The binder covers a surface of the GyrI-like domain-containing protein from Micropruina sp. where helices flank a stretch of beta sheet. Aromatic side chains line much of this site, with prolines and acidic residues around its rim.

Target sequence: MEISEPLTEPTLVTREAHPAVIVRHLGVRADQLPSLFDAGFPALAASGVPINGPAFAAYHGDPSASFDLDIGFPVAETLGDPVQVGELTVRASELPGGELFGLTHVGPYDTLAQSWDRLATAATERGLQPSGFFEVYVTEPSPEVDPATLRTDLFLVV

Starting design, a 63-residue minibinder: MKYLYYTIAAVITVLVIYLASKKEDGREEADLYLGDGYPIEIKAIRDKENGKTTYTVTIYEKQ

Predicted complex (target, then binder):
Amino acid sequence: MEISEPLTEPTLVTREAHPAVIVRHLGVRADQLPSLFDAGFPALAASGVPINGPAFAAYHGDPSASFDLDIGFPVAETLGDPVQVGELTVRASELPGGELFGLTHVGPYDTLAQSWDRLATAATERGLQPSGFFEVYVTEPSPEVDPATLRTDLFLVV
Amino acid sequence: MKYLYYTIAAVITVLVIYLASKKEDGREEADLYLGDGYPIEIKAIRDKENGKTTYTVTIYEKQ
């Protein structure tokens, strides 16, 4: 998957959706996130589907209550039938496309909130009404990666 | 944990959107208990009057 140039300011872009495989969770609470990520990414890796880009997480619903979560990877070819890995279902989906309002965060995750706040504030000032939001972990994090260099692309689906 | 970093990002994202959705005046505070043995505490304080949010992330070494 081709990675675009960083968005240094909140920017409206139009992009095509990209084929992906996901694990989907409905009605998630924030305190479930550690277990969902710890289970979901290994299941995606074990599915046998060739991954061609960075991990992403997509969120739907009102986070003040419960929300739906997709965690996934882009793929070159759309998955056919779902694949069972343990109790999890790996299924075909897409990295969201269409009209997006985006901002690139470069830096450690403990400052990620400032970038999301900047993007959300700009969206509100422009009267945008997002239907969902997602983040793309362009730089795969690890203990060997300098946190100051981590790139995370943030998007509102508008 | 290999996926600890993704979890940090996701929790911060949820907290930001949660705080953005609240309509109360003044300062708002949120933190998230992630369960026993998970080595992250995240606390967020939003000041609605100036729109500024401060995040405190603490990562503990597991004993």

The binder lays its helix along the site, with further contacts from its strands and a loop. All structures and binding effects here are computed, and none has been tested by experiment. Each variant changes one binder residue in the best design so far and is compared with that design.

The first variant is T53S, at a strand position where threonine only grazes target Asp117. Predicted binding is much stronger, and the change is kept. Serine grazes Asp117 too, and binder Ile12 loses touch with target Ala113, so the contacts do not explain the gain.

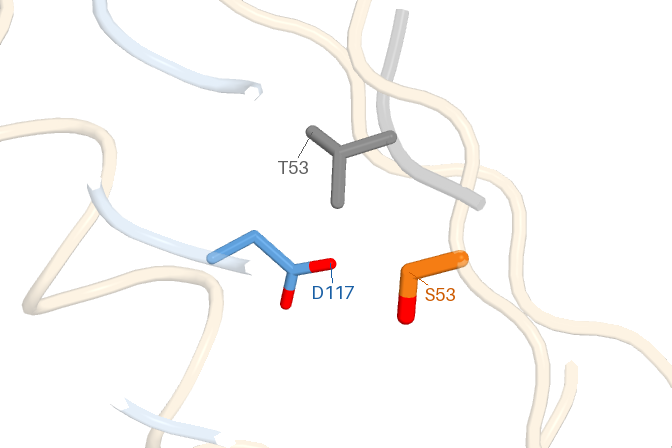
T53S beside target Asp117, with the old binder laid onto the new pose; in close-ups the old side chain is gray, the new one orange and target residues blue. Only one of the repeated predictions is pictured each time, with dashes for its possible hydrogen bonds; some don't hold up in repeat predictions, and the text doesn't count them.

I12N replaces a helix isoleucine that rests against target Tyr109. The change is predicted to impair binding. Asparagine forms a hydrogen bond to the Tyr109 backbone, but this apparently does not repay the lost nonpolar contact.

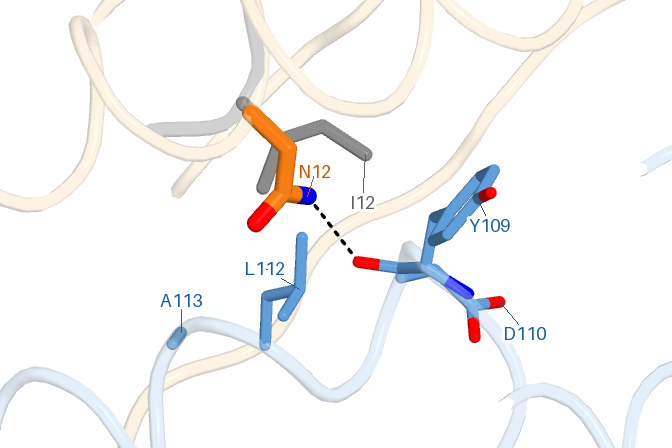
I12N with target Tyr109, Asp110, Leu112 and Ala113.

V11F enlarges a helix residue that touches target Leu33. The modelled interface deteriorates. Phenylalanine reaches both Leu33 and Pro34, and binder Tyr38 gains a hydrogen bond to target Asp38, but binder Ile17 leaves target Trp116. The ring may nudge the helix out of its fit.

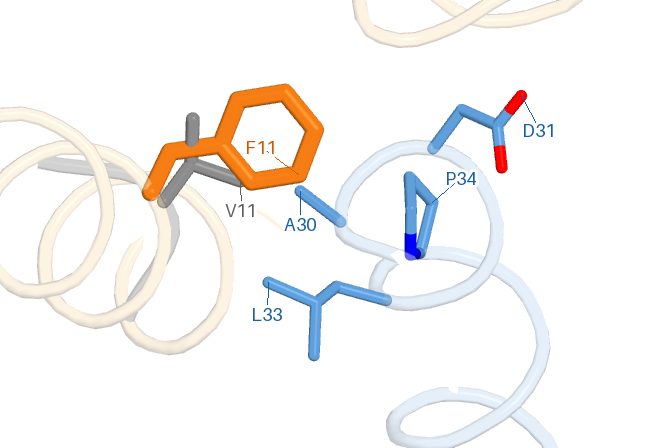
V11F with target Ala30, Asp31, Leu33 and Pro34.

Y55A removes a strand tyrosine's ring, which lies against target Ala113 and Asp117. Predicted binding is far weaker. The binder has no reliable placement, suggesting that it needs the ring to bridge its sheet and this target helix.

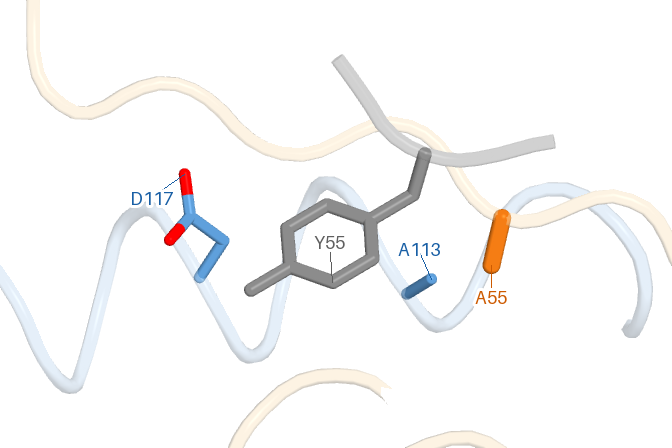
Y55A, laid onto the earlier design's pose, with target Ala113 and Asp117.

Binder Tyr6 nestles among target Phe37, Phe41, Ala55, Tyr137 and Pro141. With Y6N, the modelled interface deteriorates sharply. No convincing complex emerges, probably because a short amide cannot fill this largely aromatic pocket.

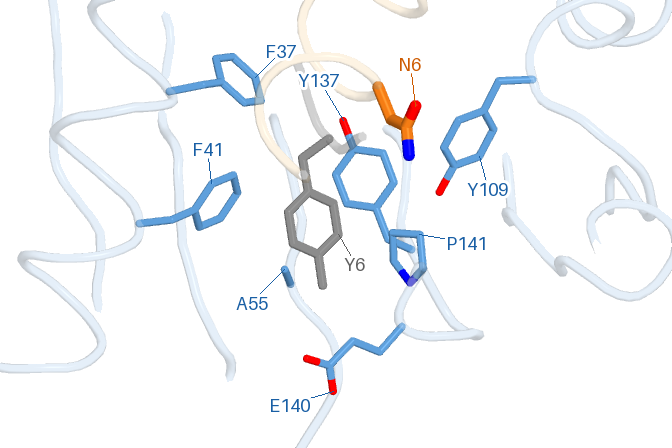
Y6N, laid onto the earlier design's pose, with target residues including Phe37, Phe41, Tyr137 and Pro141.

I12R puts a long, charged side chain where isoleucine meets target Tyr109. This is predicted to impair binding severely, and the binder's position becomes uncertain. Together with asparagine, it suggests that this spot favors a nonpolar residue, even with target Asp110 nearby.

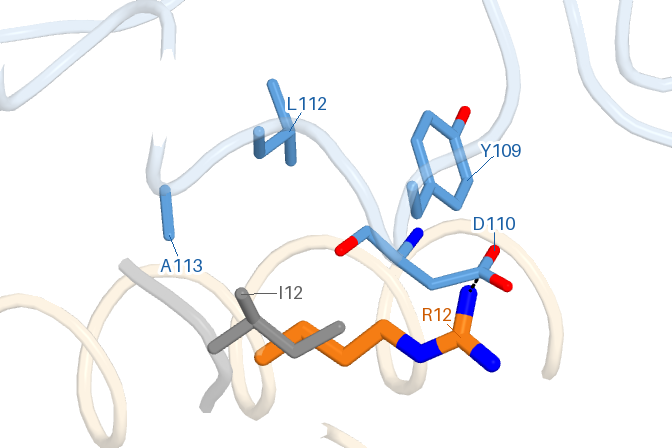
I12R with target Tyr109, Asp110, Leu112 and Ala113.

Near the start of the helix, Y3R replaces a tyrosine lying on target Phe41 and Pro42. Predicted binding is about the same, and the change is not kept. Arginine turns to target Asp38 and forms a salt bridge, while binder Tyr38 trades its contact with target Pro34 for a hydrogen bond to Asp38. The polar gains plausibly balance the lost packing.

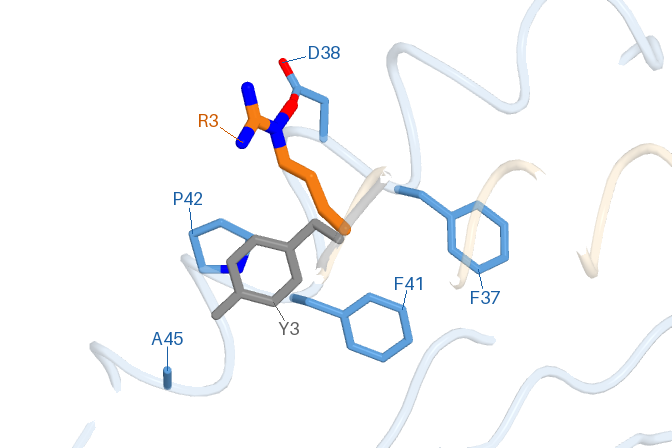
Y3R with target residues including Asp38, Phe41 and Pro42.

L34V shortens a binder loop residue that touches target Pro34. The modelled interface is essentially unchanged, so leucine stays. Valine keeps the contact, suggesting that leucine's extra length adds little.

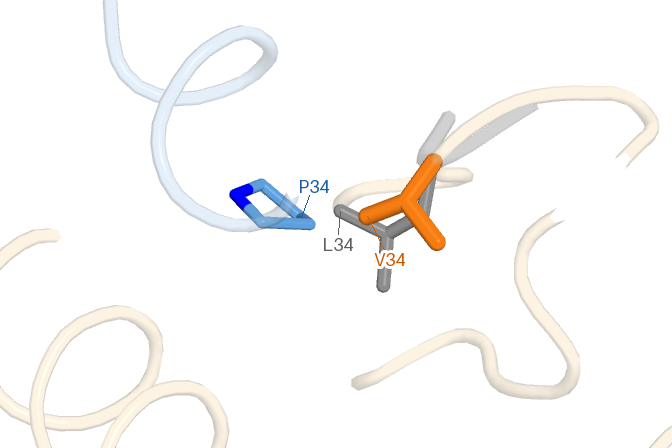
L34V beside target Pro34.

L34A trims the same leucine, against target Pro34, to a methyl group. Predicted binding holds steady, and leucine is again retained. Alanine still touches the proline, and binder Leu32 now does too, which may explain why size matters so little here.

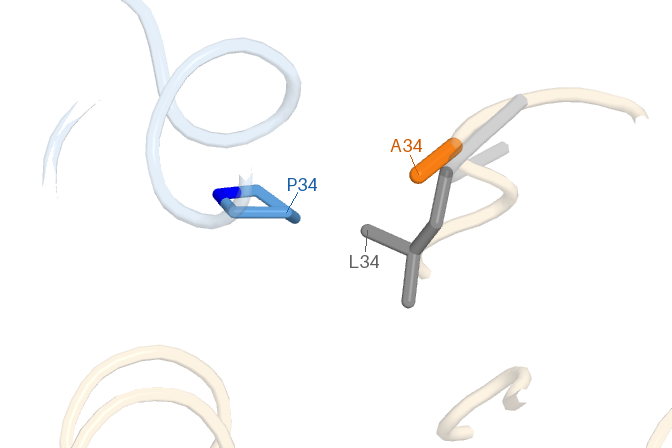
L34A beside target Pro34.

S53L puts a larger, nonpolar residue in place of the serine that skims target Asp117. Predicted binding becomes much weaker. Leucine hardly meets Asp117 either, but contacts shift elsewhere: binder Ile12 gains target Leu112 and Ala113, binder Val16 gains Trp116, and binder Leu34 loses Pro34. Serine fares better than both threonine and leucine, so a small residue may help the binder settle, though the contacts do not show how.

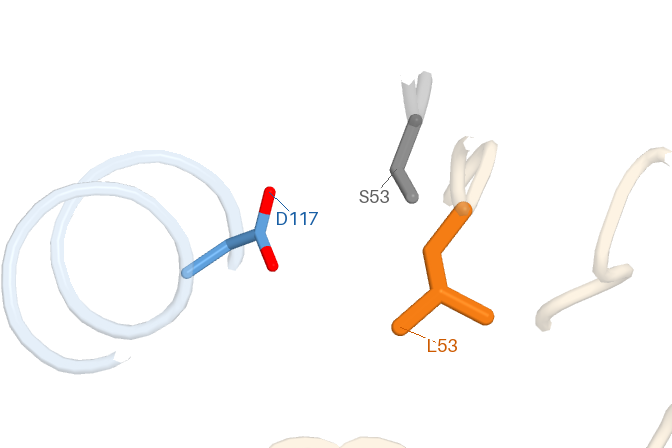
S53L beside target Asp117.

A20L lengthens a helix alanine that has no consistent contact with the target. The change is predicted to improve binding and is carried forward alongside T53S. Leucine reaches target Trp116 and Asp117, while binder Ile12 picks up target Leu112 and binder Tyr55 forms a hydrogen bond to Asp117. The likely benefit is that leucine fills unused space and covers more of the tryptophan.

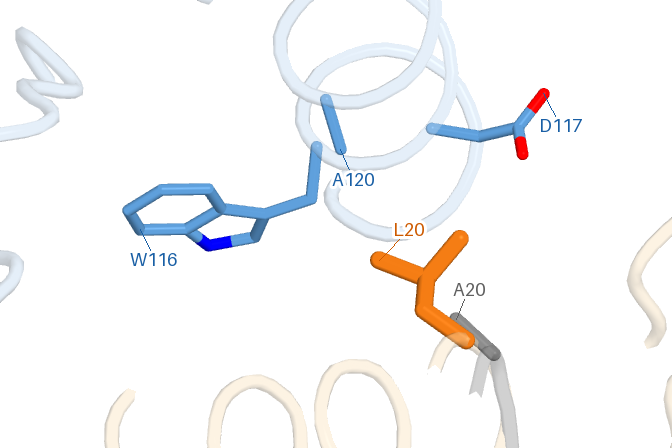
A20L with target Trp116, Asp117 and Ala120.

A10R replaces a helix alanine that sits against target Phe37. The modelled interface deteriorates greatly, leaving no dependable binding arrangement. This close approach probably offers neither room for arginine nor a partner for its charge.

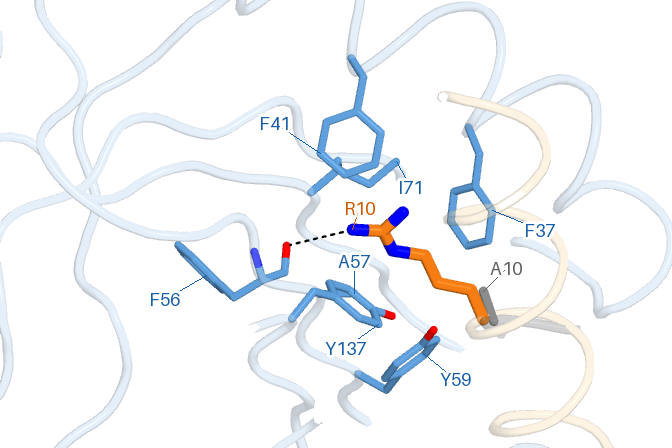
A10R with target residues including Phe37, Phe41, Tyr59 and Tyr137.

Binder Thr13 forms hydrogen bonds to target Trp116 and Glu135 and also touches Phe133. T13K is predicted to impair binding badly, and the binder no longer finds a well-defined position. Lysine might seem a natural partner for glutamate, but it is probably too long for a site where threonine's hydroxyl already fits.

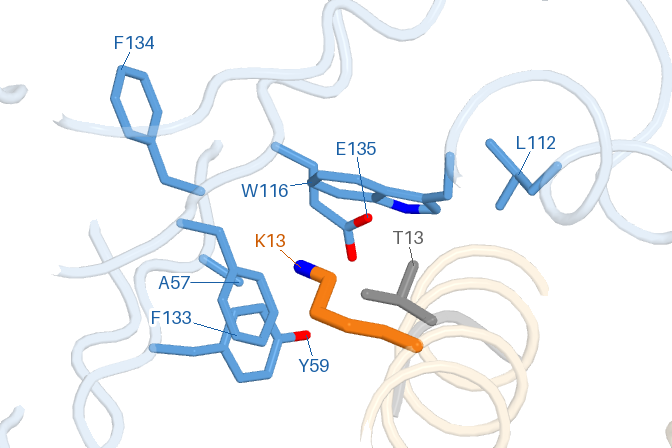
T13K, laid onto the earlier design's pose, with target residues including Trp116, Phe133 and Glu135.

L32F changes a strand leucine that contacts target Ala30 and Asp31. Predicted binding is far weaker, with no trustworthy model of the complex. A rigid ring may not fit between the binder and the end of this target helix.

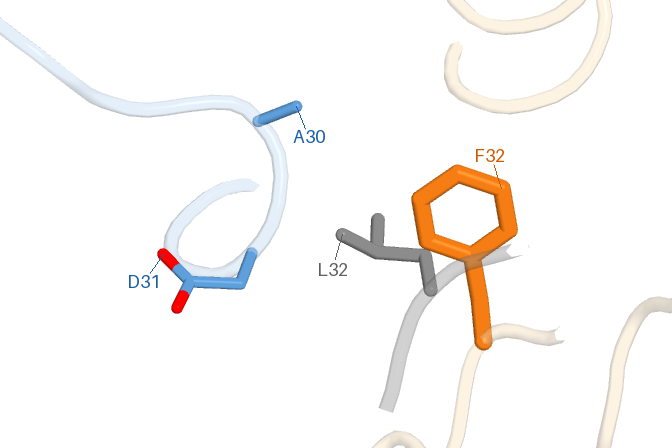
L32F with target Ala30 and Asp31.

V57Y enlarges a strand valine next to target Asp110. The modelled interface deteriorates markedly. Tyrosine touches target Ala113 instead of Asp110, perhaps crowding a patch that binder Val16 and Tyr55 already cover.

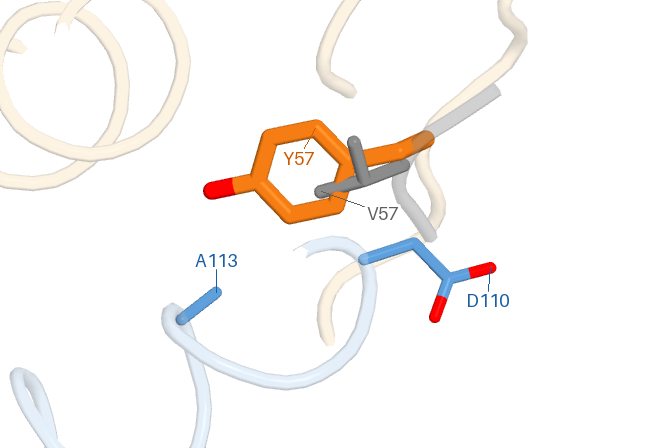
V57Y with target Asp110 and Ala113.

Y3E places a negative charge where tyrosine covers target Phe41 and Pro42. Predicted binding is much weaker, and the binder's placement is unreliable. Arginine could offset the lost ring by pairing with target Asp38, whereas glutamate is likely repelled by it.

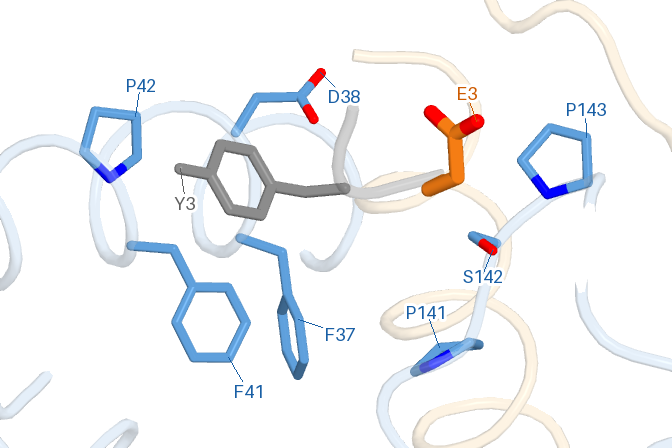
Y3E, laid onto the earlier design's pose, with target residues including Asp38, Phe41 and Pro42.

V16L extends a helix valine that touches target Ala113. It is predicted to impair binding substantially. Leucine keeps Ala113 and adds Trp116, and binder Val14 gains target Ala30, but binder Ile12 loses target Leu112. The extra bulk may shift the helix, although these small differences hardly explain so large a loss.

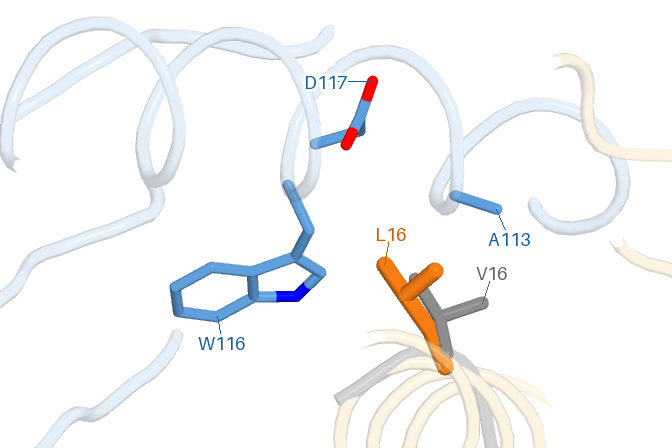
V16L with target Ala113, Trp116 and Asp117.

V14I adds a carbon to a helix valine that meets target Leu33, Tyr59 and Phe67. Predicted binding is stronger, and the change is kept. Isoleucine retains Leu33 and Tyr59, gives up Phe67, and reaches Ala30, Pro63 and Phe133. It appears to fill this nonpolar hollow more completely, outweighing contacts lost between binder Ile8 and target Tyr109 and between binder Tyr38 and target Pro34.

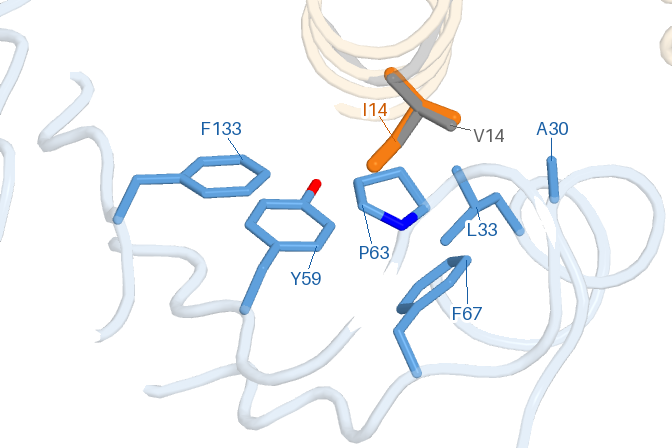
V14I with target Ala30, Leu33, Tyr59, Pro63, Phe67 and Phe133.

The best design overall is T53S+A20L+V14I. Its predicted binding is much stronger than the starting design's, and its interface is modelled with confidence.

Final design: MKYLYYTIAAVITILVIYLLSKKEDGREEADLYLGDGYPIEIKAIRDKENGKSTYTVTIYEKQ

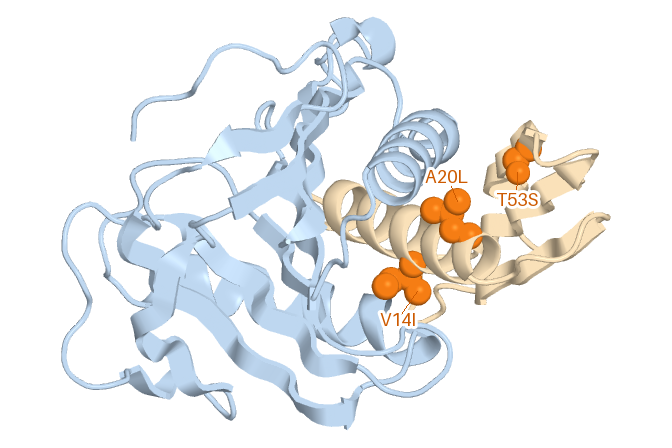
The final complex, with the target pale blue, the binder pale orange and side chains that differ from the start as orange spheres.

For this target, the predictions favor a mostly nonpolar binder helix with closely fitted side chains. It carries tyrosine at 6 in the pocket formed by target Phe37, Phe41 and Tyr137, a small alanine at 10 against Phe37, and threonine at 13 hydrogen bonding to Trp116 and Glu135. Aliphatic residues complete the helix's fit: isoleucine at 12 against target Tyr109, isoleucine at 14 near Leu33 and Tyr59, and leucine at 20 over Trp116. On the binder's sheet, the models favor tyrosine at 55, against target Ala113 and Asp117, and serine at 53, for reasons that remain unclear.

Binder position 34 tolerates smaller nonpolar residues, and position 3 accepts tyrosine or arginine but not glutamate, probably because of target Asp38. The predictions argue against long charged residues at binder positions 10, 12 and 13, asparagine at 12, loss of the rings at 6 and 55, and added bulk at 11, 16, 32, 53 and 57. Larger side chains are favored only where there seems to be room, as at 14 and 20; a new contact or hydrogen bond alone does not ensure stronger predicted binding.